Designing a minibinder against EthD

The starting design is an 86-residue helical minibinder with no reliably predicted position on its target, the ethyl tert-butyl ether degradation protein EthD from Stenotrophomonas chelatiphaga. Every structure and binding change here is a computer prediction, not an observation.

Target sequence: MLVSYAGRLGDRFDREYYMTRHIPMVEEAWMPLGLQSTDVLFSANGDQEIAAVCLCKFKTEGAMHAALSAPETVAIMSDIERFTDIAPTRRILAGP

Starting binder sequence: MKKKEEIREELKKHASIILKILEKYFEGSSRVASFYKQAAEEVIEDVNSDLVEEMILTMYNLYEKIRNEELLEEVEILKKLAKELQ

Computed backbone of the complex, before any changes:
Amino acid sequence: MLVSYAGRLGDRFDREYYMTRHIPMVEEAWMPLGLQSTDVLFSANGDQEIAAVCLCKFKTEGAMHAALSAPETVAIMSDIERFTDIAPTRRILAGP
Amino acid sequence: MKKKEEIREELKKHASIILKILEKYFEGSSRVASFYKQAAEEVIEDVNSDLVEEMILTMYNLYEKIRNEELLEEVEILKKLAKELQ
Repeated sequence: MLVSYAGRLGDRFDREYYMTRHIPMVEEAWMPLGLQSTDVLFSANGDQEIAAVCLCKFKTEGAMHAALSAPETVAIMSDIERFTDIAPTRRILAGP
Repeated sequence: MKKKEEIREELKKHASIILKILEKYFEGSSRVASFYKQAAEEVIEDVNSDLVEEMILTMYNLYEKIRNEELLEEVEILKKLAKELQ
């Protein structure tokens, strides 16, 4: 699952909060449900229309769906406003 | 007995109603609304049983936090329709 925050220089995105608070919350909630890794990248230049991306890898597609529909996910989504005004988008990607 | 195509159209209709409920409840551009609206939008774009079941659970979990009764009403309708789609 690829999570994207579309944005540019000047859009609020608190990178420190994201890495030190939000991502640990996601890992704590979703690793018991089959999350294997989170890979975060930030825009190298502030004018590339992507503020941040996170590649969330799950053991199976079924585990991903279980995590997205889990009760813990409400808290994860409620936390987004603490670090950004950008609405995230997600893409479901298949491995080879 | 309803045809599966009619059931799929009903599922899209009620996913659209959920979008309106979410827009009303989360007035003022909540980032939380974005996640839940996307789940409903995915069903509207491609009605399949896995996406429908995911949306039902997702909206029920939201209901337990926000206690919007209009949302619960739609979740119950979707559950009935999903059973008929089998």

1. The binder's Arg31, in helix 2, has no contacts we can trust. Does R31A make this a weaker binder? Result: Much stronger, in fact, by prediction, and this variant becomes the current lead. The binder now settles into place, with Ala31 grazing the target's Ile80 and its loop from Asp85 to Pro88. The long arginine probably has no room there.

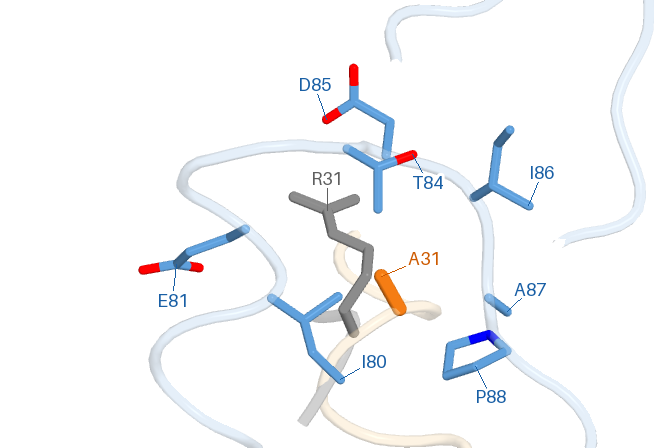
R31A beside target Ile80 and Asp85 to Pro88, with the old side chain gray, the new one orange and target residues blue. Here and below, any dashes link polar atoms that lie close in one sampled model; the discussion ignores those that don't recur across predictions.

2. Phe35 in helix 2 rests against the target's Leu68, Thr73, Met77 and Arg90, while Asn61 in helix 3 hydrogen-bonds to the target backbone at Ser69 and Ala70. What is the likely effect of F35Y/N61S? Result: A predicted loss in binding. Tyr35 adds hydrogen bonds to the target's Leu68 backbone and Arg90, but Ser61 drops the Ala70 bond. Burying a hydroxyl or shortening residue 61 could each be costly.

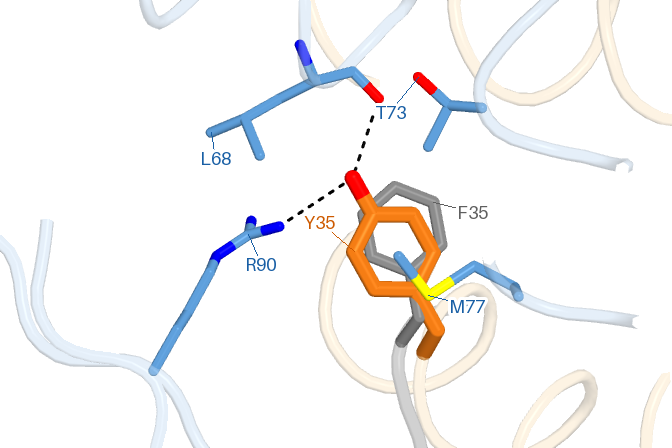
F35Y with target Leu68, Thr73, Met77 and Arg90.

3. Ser34 in helix 2 hydrogen-bonds to the backbone of target Pro88, and Leu62 in helix 3 brushes target Val74. Will the target be bound less tightly after S34M/L62Y? Result: Yes, far less tightly in the model, which finds no dependable placement. Both side chains grow, so crowding at either site is plausible.

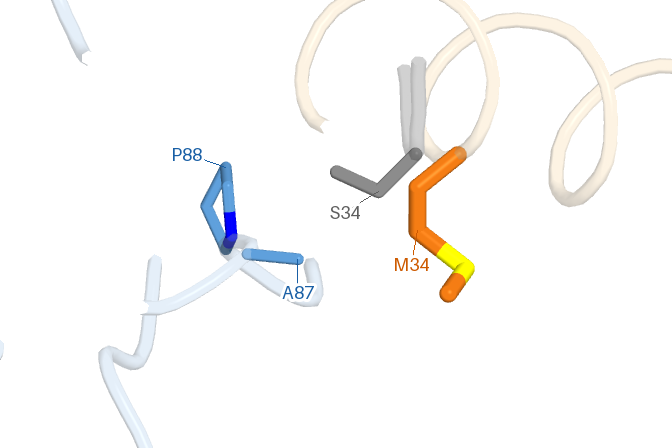
S34M with target Ala87 and Pro88.

4. Take Ser34 alone, with its bond to the target's Pro88 backbone. Does S34W raise binding? Result: It doesn't; it lowers predicted binding. Trp34 lies against target Ala87 and Pro88 without the hydrogen bond, and its large ring may hold the helix away from that loop.

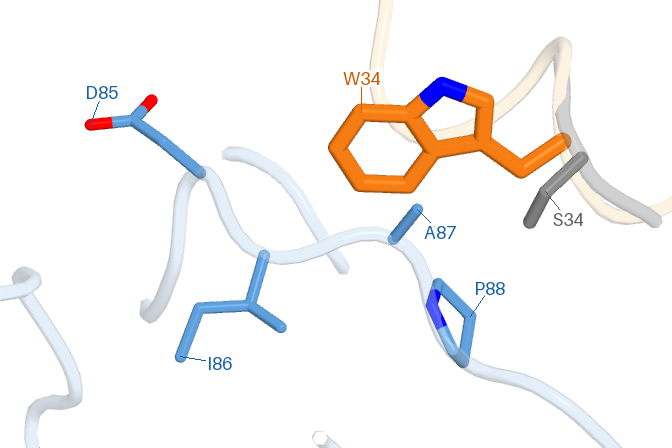
S34W with target Asp85 to Pro88.

5. Ala39 in helix 2 skims the target's Arg90, and Glu54 in helix 3 hydrogen-bonds to its His65. Would A39P/E54K disrupt binding? Result: Yes, severely by prediction, leaving no trustworthy pose. Proline tends to break a helix, and lysine reverses the charge facing the histidine; either could be responsible.

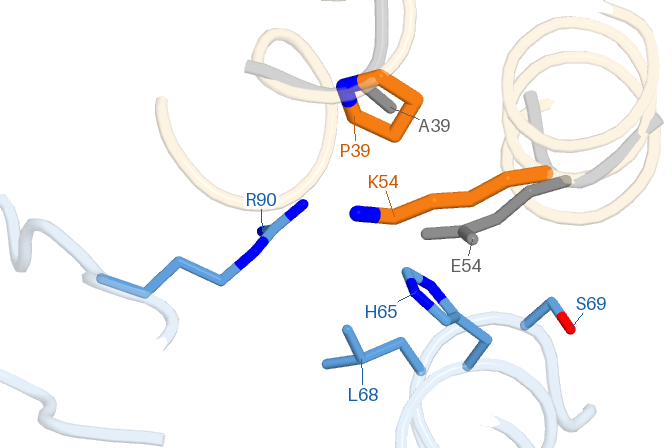
A39P/E54K laid onto the earlier design's pose, with target His65, Leu68, Ser69 and Arg90.

6. Ala31 sits by the target's Asp85 loop, Val32 grazes its Met77 and Ser78, Glu54 bonds to its His65, and Leu57 leans on its Ser69. Does A31V/V32D/E54R/L57D leave affinity intact? Result: No, predicted affinity drops steeply and the placement becomes uncertain. Extra bulk at 31 and three changes of charge are all suspects.

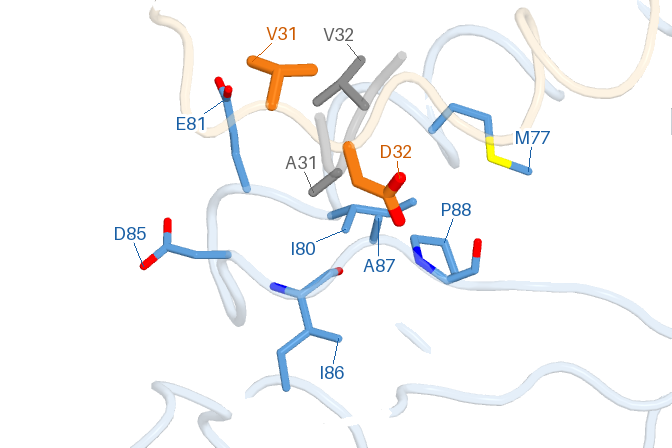
A31V and V32D laid onto the earlier design's pose, with target Met77, Ile80, Glu81 and Asp85 to Pro88.

7. Ser34 and Asn61 both bond to the target backbone, the first at Pro88 and the second at Ser69 and Ala70. Might S34I/N61R weaken the binder? Result: Yes, it is predicted to be weaker. Ile34 merely rests on target Ala87, and Arg61 keeps only the Ser69 bond. The binder's Phe35 also leaves target Leu68 and Arg90, suggesting that the added bulk shifts the fit.

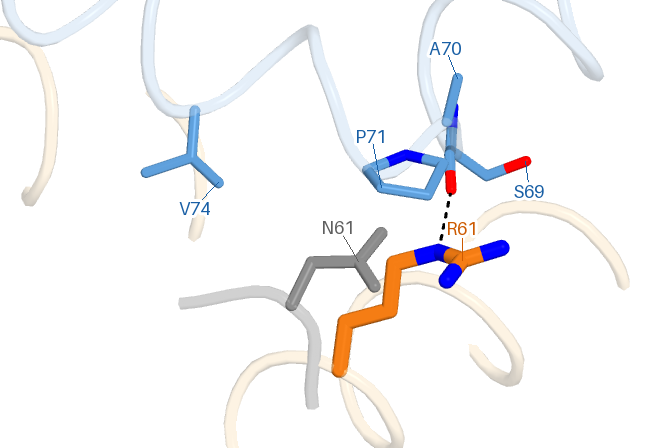
N61R with target Ser69, Ala70, Pro71 and Val74.

8. Ser29, in the loop before helix 2, has no lasting target contact, while Ser34 bonds to target Pro88. What should we expect from S29H/S34A? Result: A predicted gain, and the variant becomes the current lead. His29 reaches far enough to hydrogen-bond to target Glu81, and Ala34 nestles against target Ala87. Either may help, and the serine's bond is evidently dispensable here.

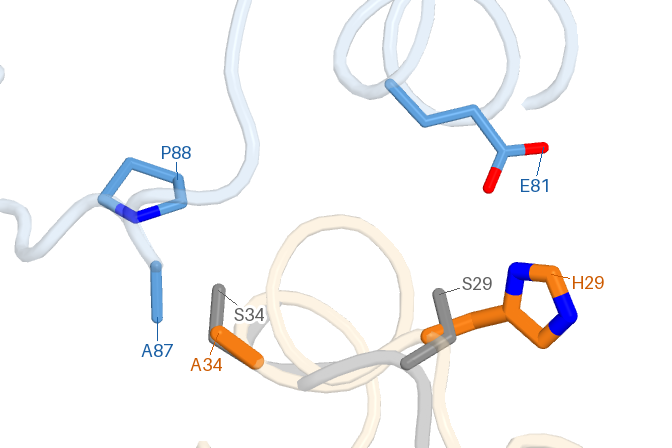
S29H/S34A with target Glu81, Ala87 and Pro88.

9. In helix 2, Val32 now lies against the target's Glu81, and Glu42 forms a salt bridge with its Arg90. Will binding loosen after V32Q/E42D? Result: No, it is computed to tighten, and both substitutions are kept. Gln32 lies along target Met77 and Ser78, while the shorter Asp42 only skims Arg90. Glutamine's reach may outweigh the lost bridge, though neither substitution is tested alone.

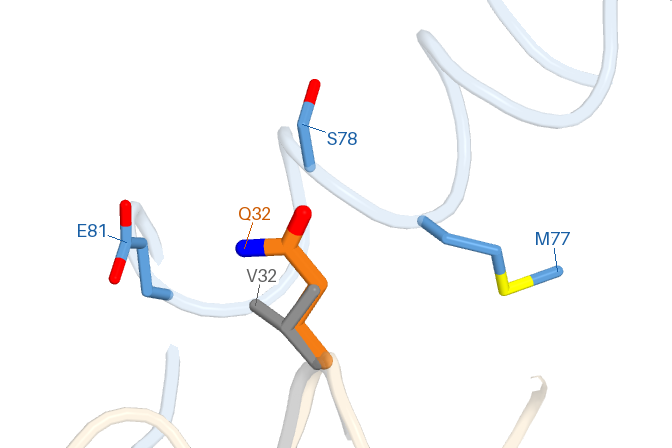
V32Q with target Met77, Ser78 and Glu81.

10. Ser30, at the start of helix 2, lightly touches the target's Asp85 and Ala87. Does S30P raise binding? Result: It doesn't; predicted binding is about flat, and serine stays. Pro30 makes the same faint contacts, and is probably tolerated because a helix's first turn accommodates proline well.

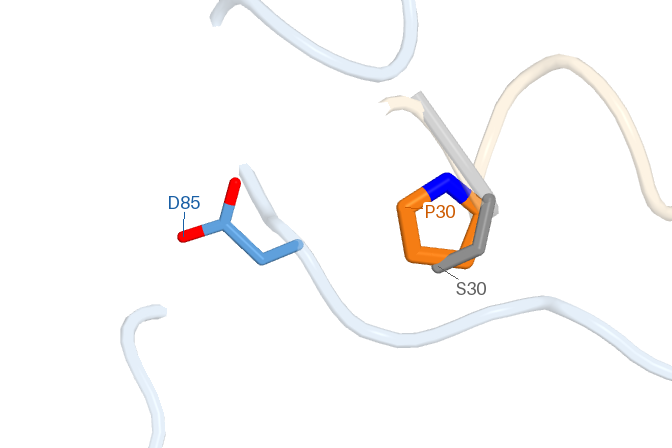
S30P with target Asp85.

11. Leu62 makes only glancing contact with the target's Val74. Would L62H disrupt binding? Result: Yes, modelled binding is badly disrupted, with no reliable pose. So slight a contact hardly explains this. Leucine may instead support the binder's own helix packing, which a polar ring would do poorly.

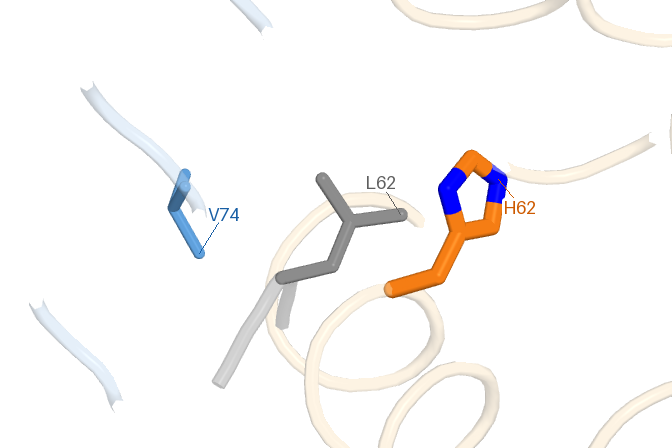
L62H with target Val74.

12. Thr58 in helix 3 just reaches the target's Leu68 and Ser69. Does T58I leave affinity unchanged? Result: No, predicted affinity increases, making this variant the current lead. Ile58 sits firmly against both residues, probably because it keeps threonine's branched shape while offering more nonpolar surface. On helix 2, Gln32 and Gln38 gain hydrogen bonds to target Glu81 and the Arg90 backbone, respectively.

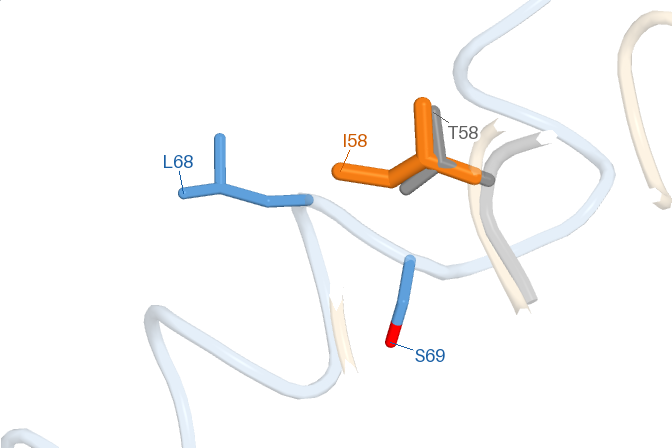
T58I with target Leu68 and Ser69.

13. Glu54 both touches and hydrogen-bonds to the target's His65. Does E54M make the binder weaker? Result: Yes, much weaker by prediction. Met54 rests against target His65 and Leu68 but gives up the hydrogen bond. In this setting, the added packing apparently fails to compensate.

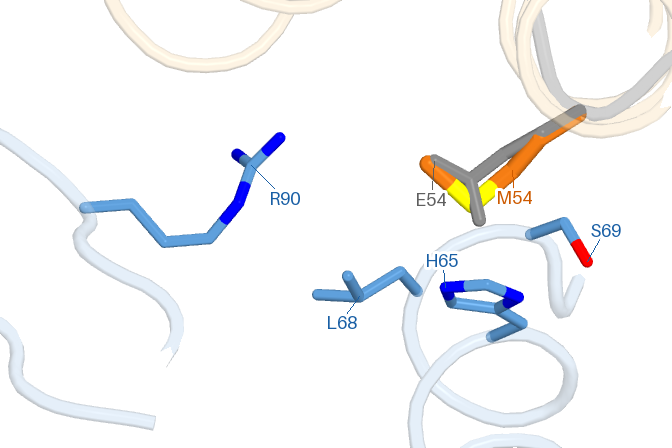
E54M with target His65, Leu68, Ser69 and Arg90.

14. Ala39 skims target Arg90, Glu54 bonds to target His65, and Leu57 leans on target Ser69. The binder's Lys65, in helix 3, touches target Val74 and hydrogen-bonds to target Ser78. What is the likely effect of A39I/E54M/L57N/K65A? Result: A predicted gain, and all four enter the current lead. Ile39 has no lasting target contact, Met54 rests on His65, and Asn57 and Ala65 only brush Ser69 and Val74. These sparser contacts do not explain the gain. Since E54M alone scores poorly, its effect seems to depend on the accompanying substitutions.

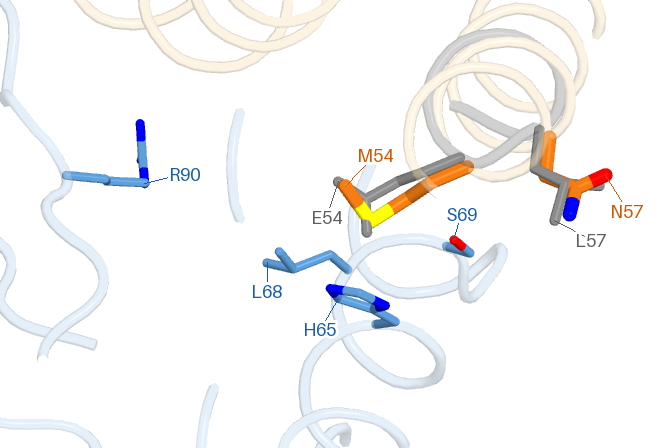
E54M and L57N with target His65, Leu68, Ser69 and Arg90.

15. Ala34 fits against the target's Ala87 and Pro88, and Leu62 grazes its Val74. Will the target be held less tightly after A34L/L62Q? Result: Yes, far less tightly in the model. Gln62 bonds to the target backbone at Leu68 and Ala70, but Leu34 loses Pro88 and the binder's His29 leaves target Glu81. Crowding at 34 or the loss of leucine at 62 may shift the binder.

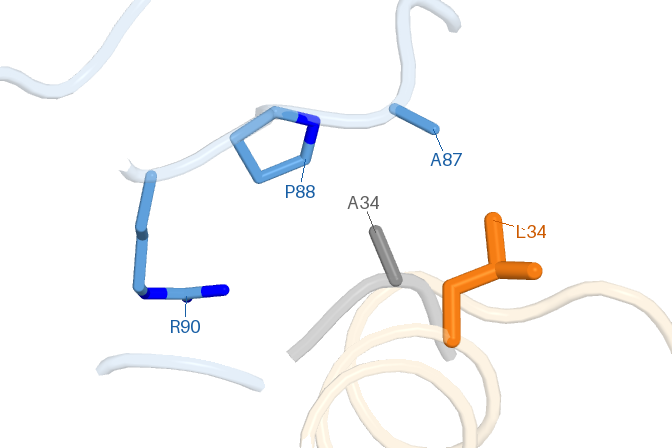
A34L with target Ala87, Pro88 and Arg90.

16. Consider Leu62 by itself, still just touching target Val74. Does L62F raise binding? Result: It doesn't; predicted binding falls. Phe62 touches Val74 no more closely, while the binder's His29 and Ala31 lose their hold on target Glu81 and Asp85. Leucine's shape therefore seems to matter, as well as its nonpolar character.

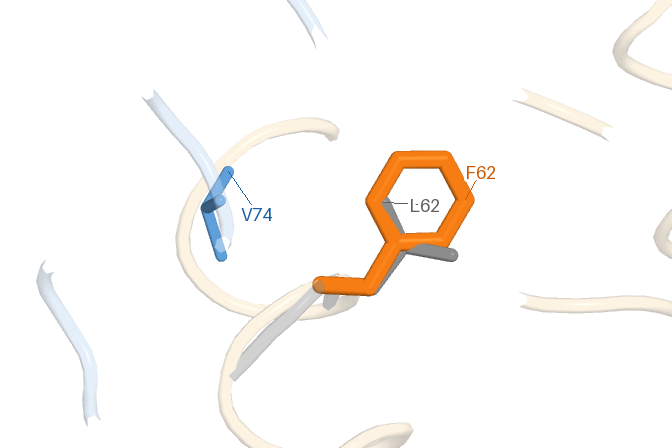
L62F with target Val74.

17. Met54 rests on the target's His65, and Ile58 on its Leu68 and Ser69. Would M54S/I58L disrupt binding? Result: Yes, the predicted loss is large. Ser54 hydrogen-bonds to His65, but Leu58 moves to target Thr73, and the binder's Gln32 loses its bond to target Glu81. Losing isoleucine's fit is a plausible cause, though the smaller residue at 54 may contribute.

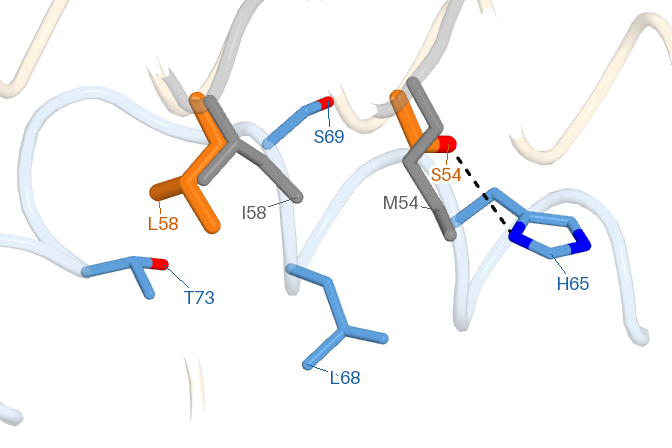
M54S/I58L with target His65, Leu68, Ser69 and Thr73.

The best design overall is variant 14, carrying S29H/R31A/V32Q/S34A/A39I/E42D/E54M/L57N/T58I/K65A. It has a confidently modelled interface and is predicted to bind far better than the start.

Final binder sequence: MKKKEEIREELKKHASIILKILEKYFEGHSAQAAFYKQIAEDVIEDVNSDLVEMMINIMYNLYEAIRNEELLEEVEILKKLAKELQ

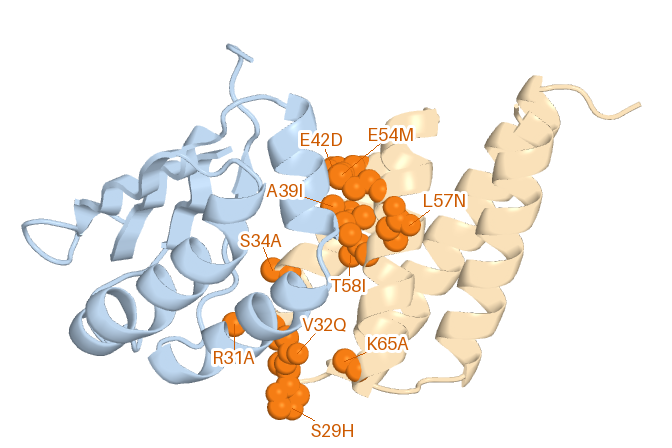
The whole final complex, with the target pale blue, the binder pale orange and side chains that differ from the start as orange spheres.

So what does this target want? The predictions favor small side chains at binder positions 31 and 34, where alanines lie against the target's loop from Asp85 to Pro88. They favor a nonpolar centre, with Phe35 on target Leu68, Thr73, Met77 and Arg90, Tyr36 on Met77, and Ile58 on Leu68 and Ser69. Around it, polar side chains supply hydrogen bonds: His29 and Gln32 to target Glu81, Gln38 to the target backbone at Arg90, and Asn61 to that at Ser69. Methionine at 54, against target His65, is favored only together with the substitutions at 39, 57 and 65.

The predictions argue against arginine at 31, bulk at 34, and replacing Leu62, however little it touches the target. They also warn against judging a design by its hydrogen bonds alone, since variants that add them can still be predicted to bind worse.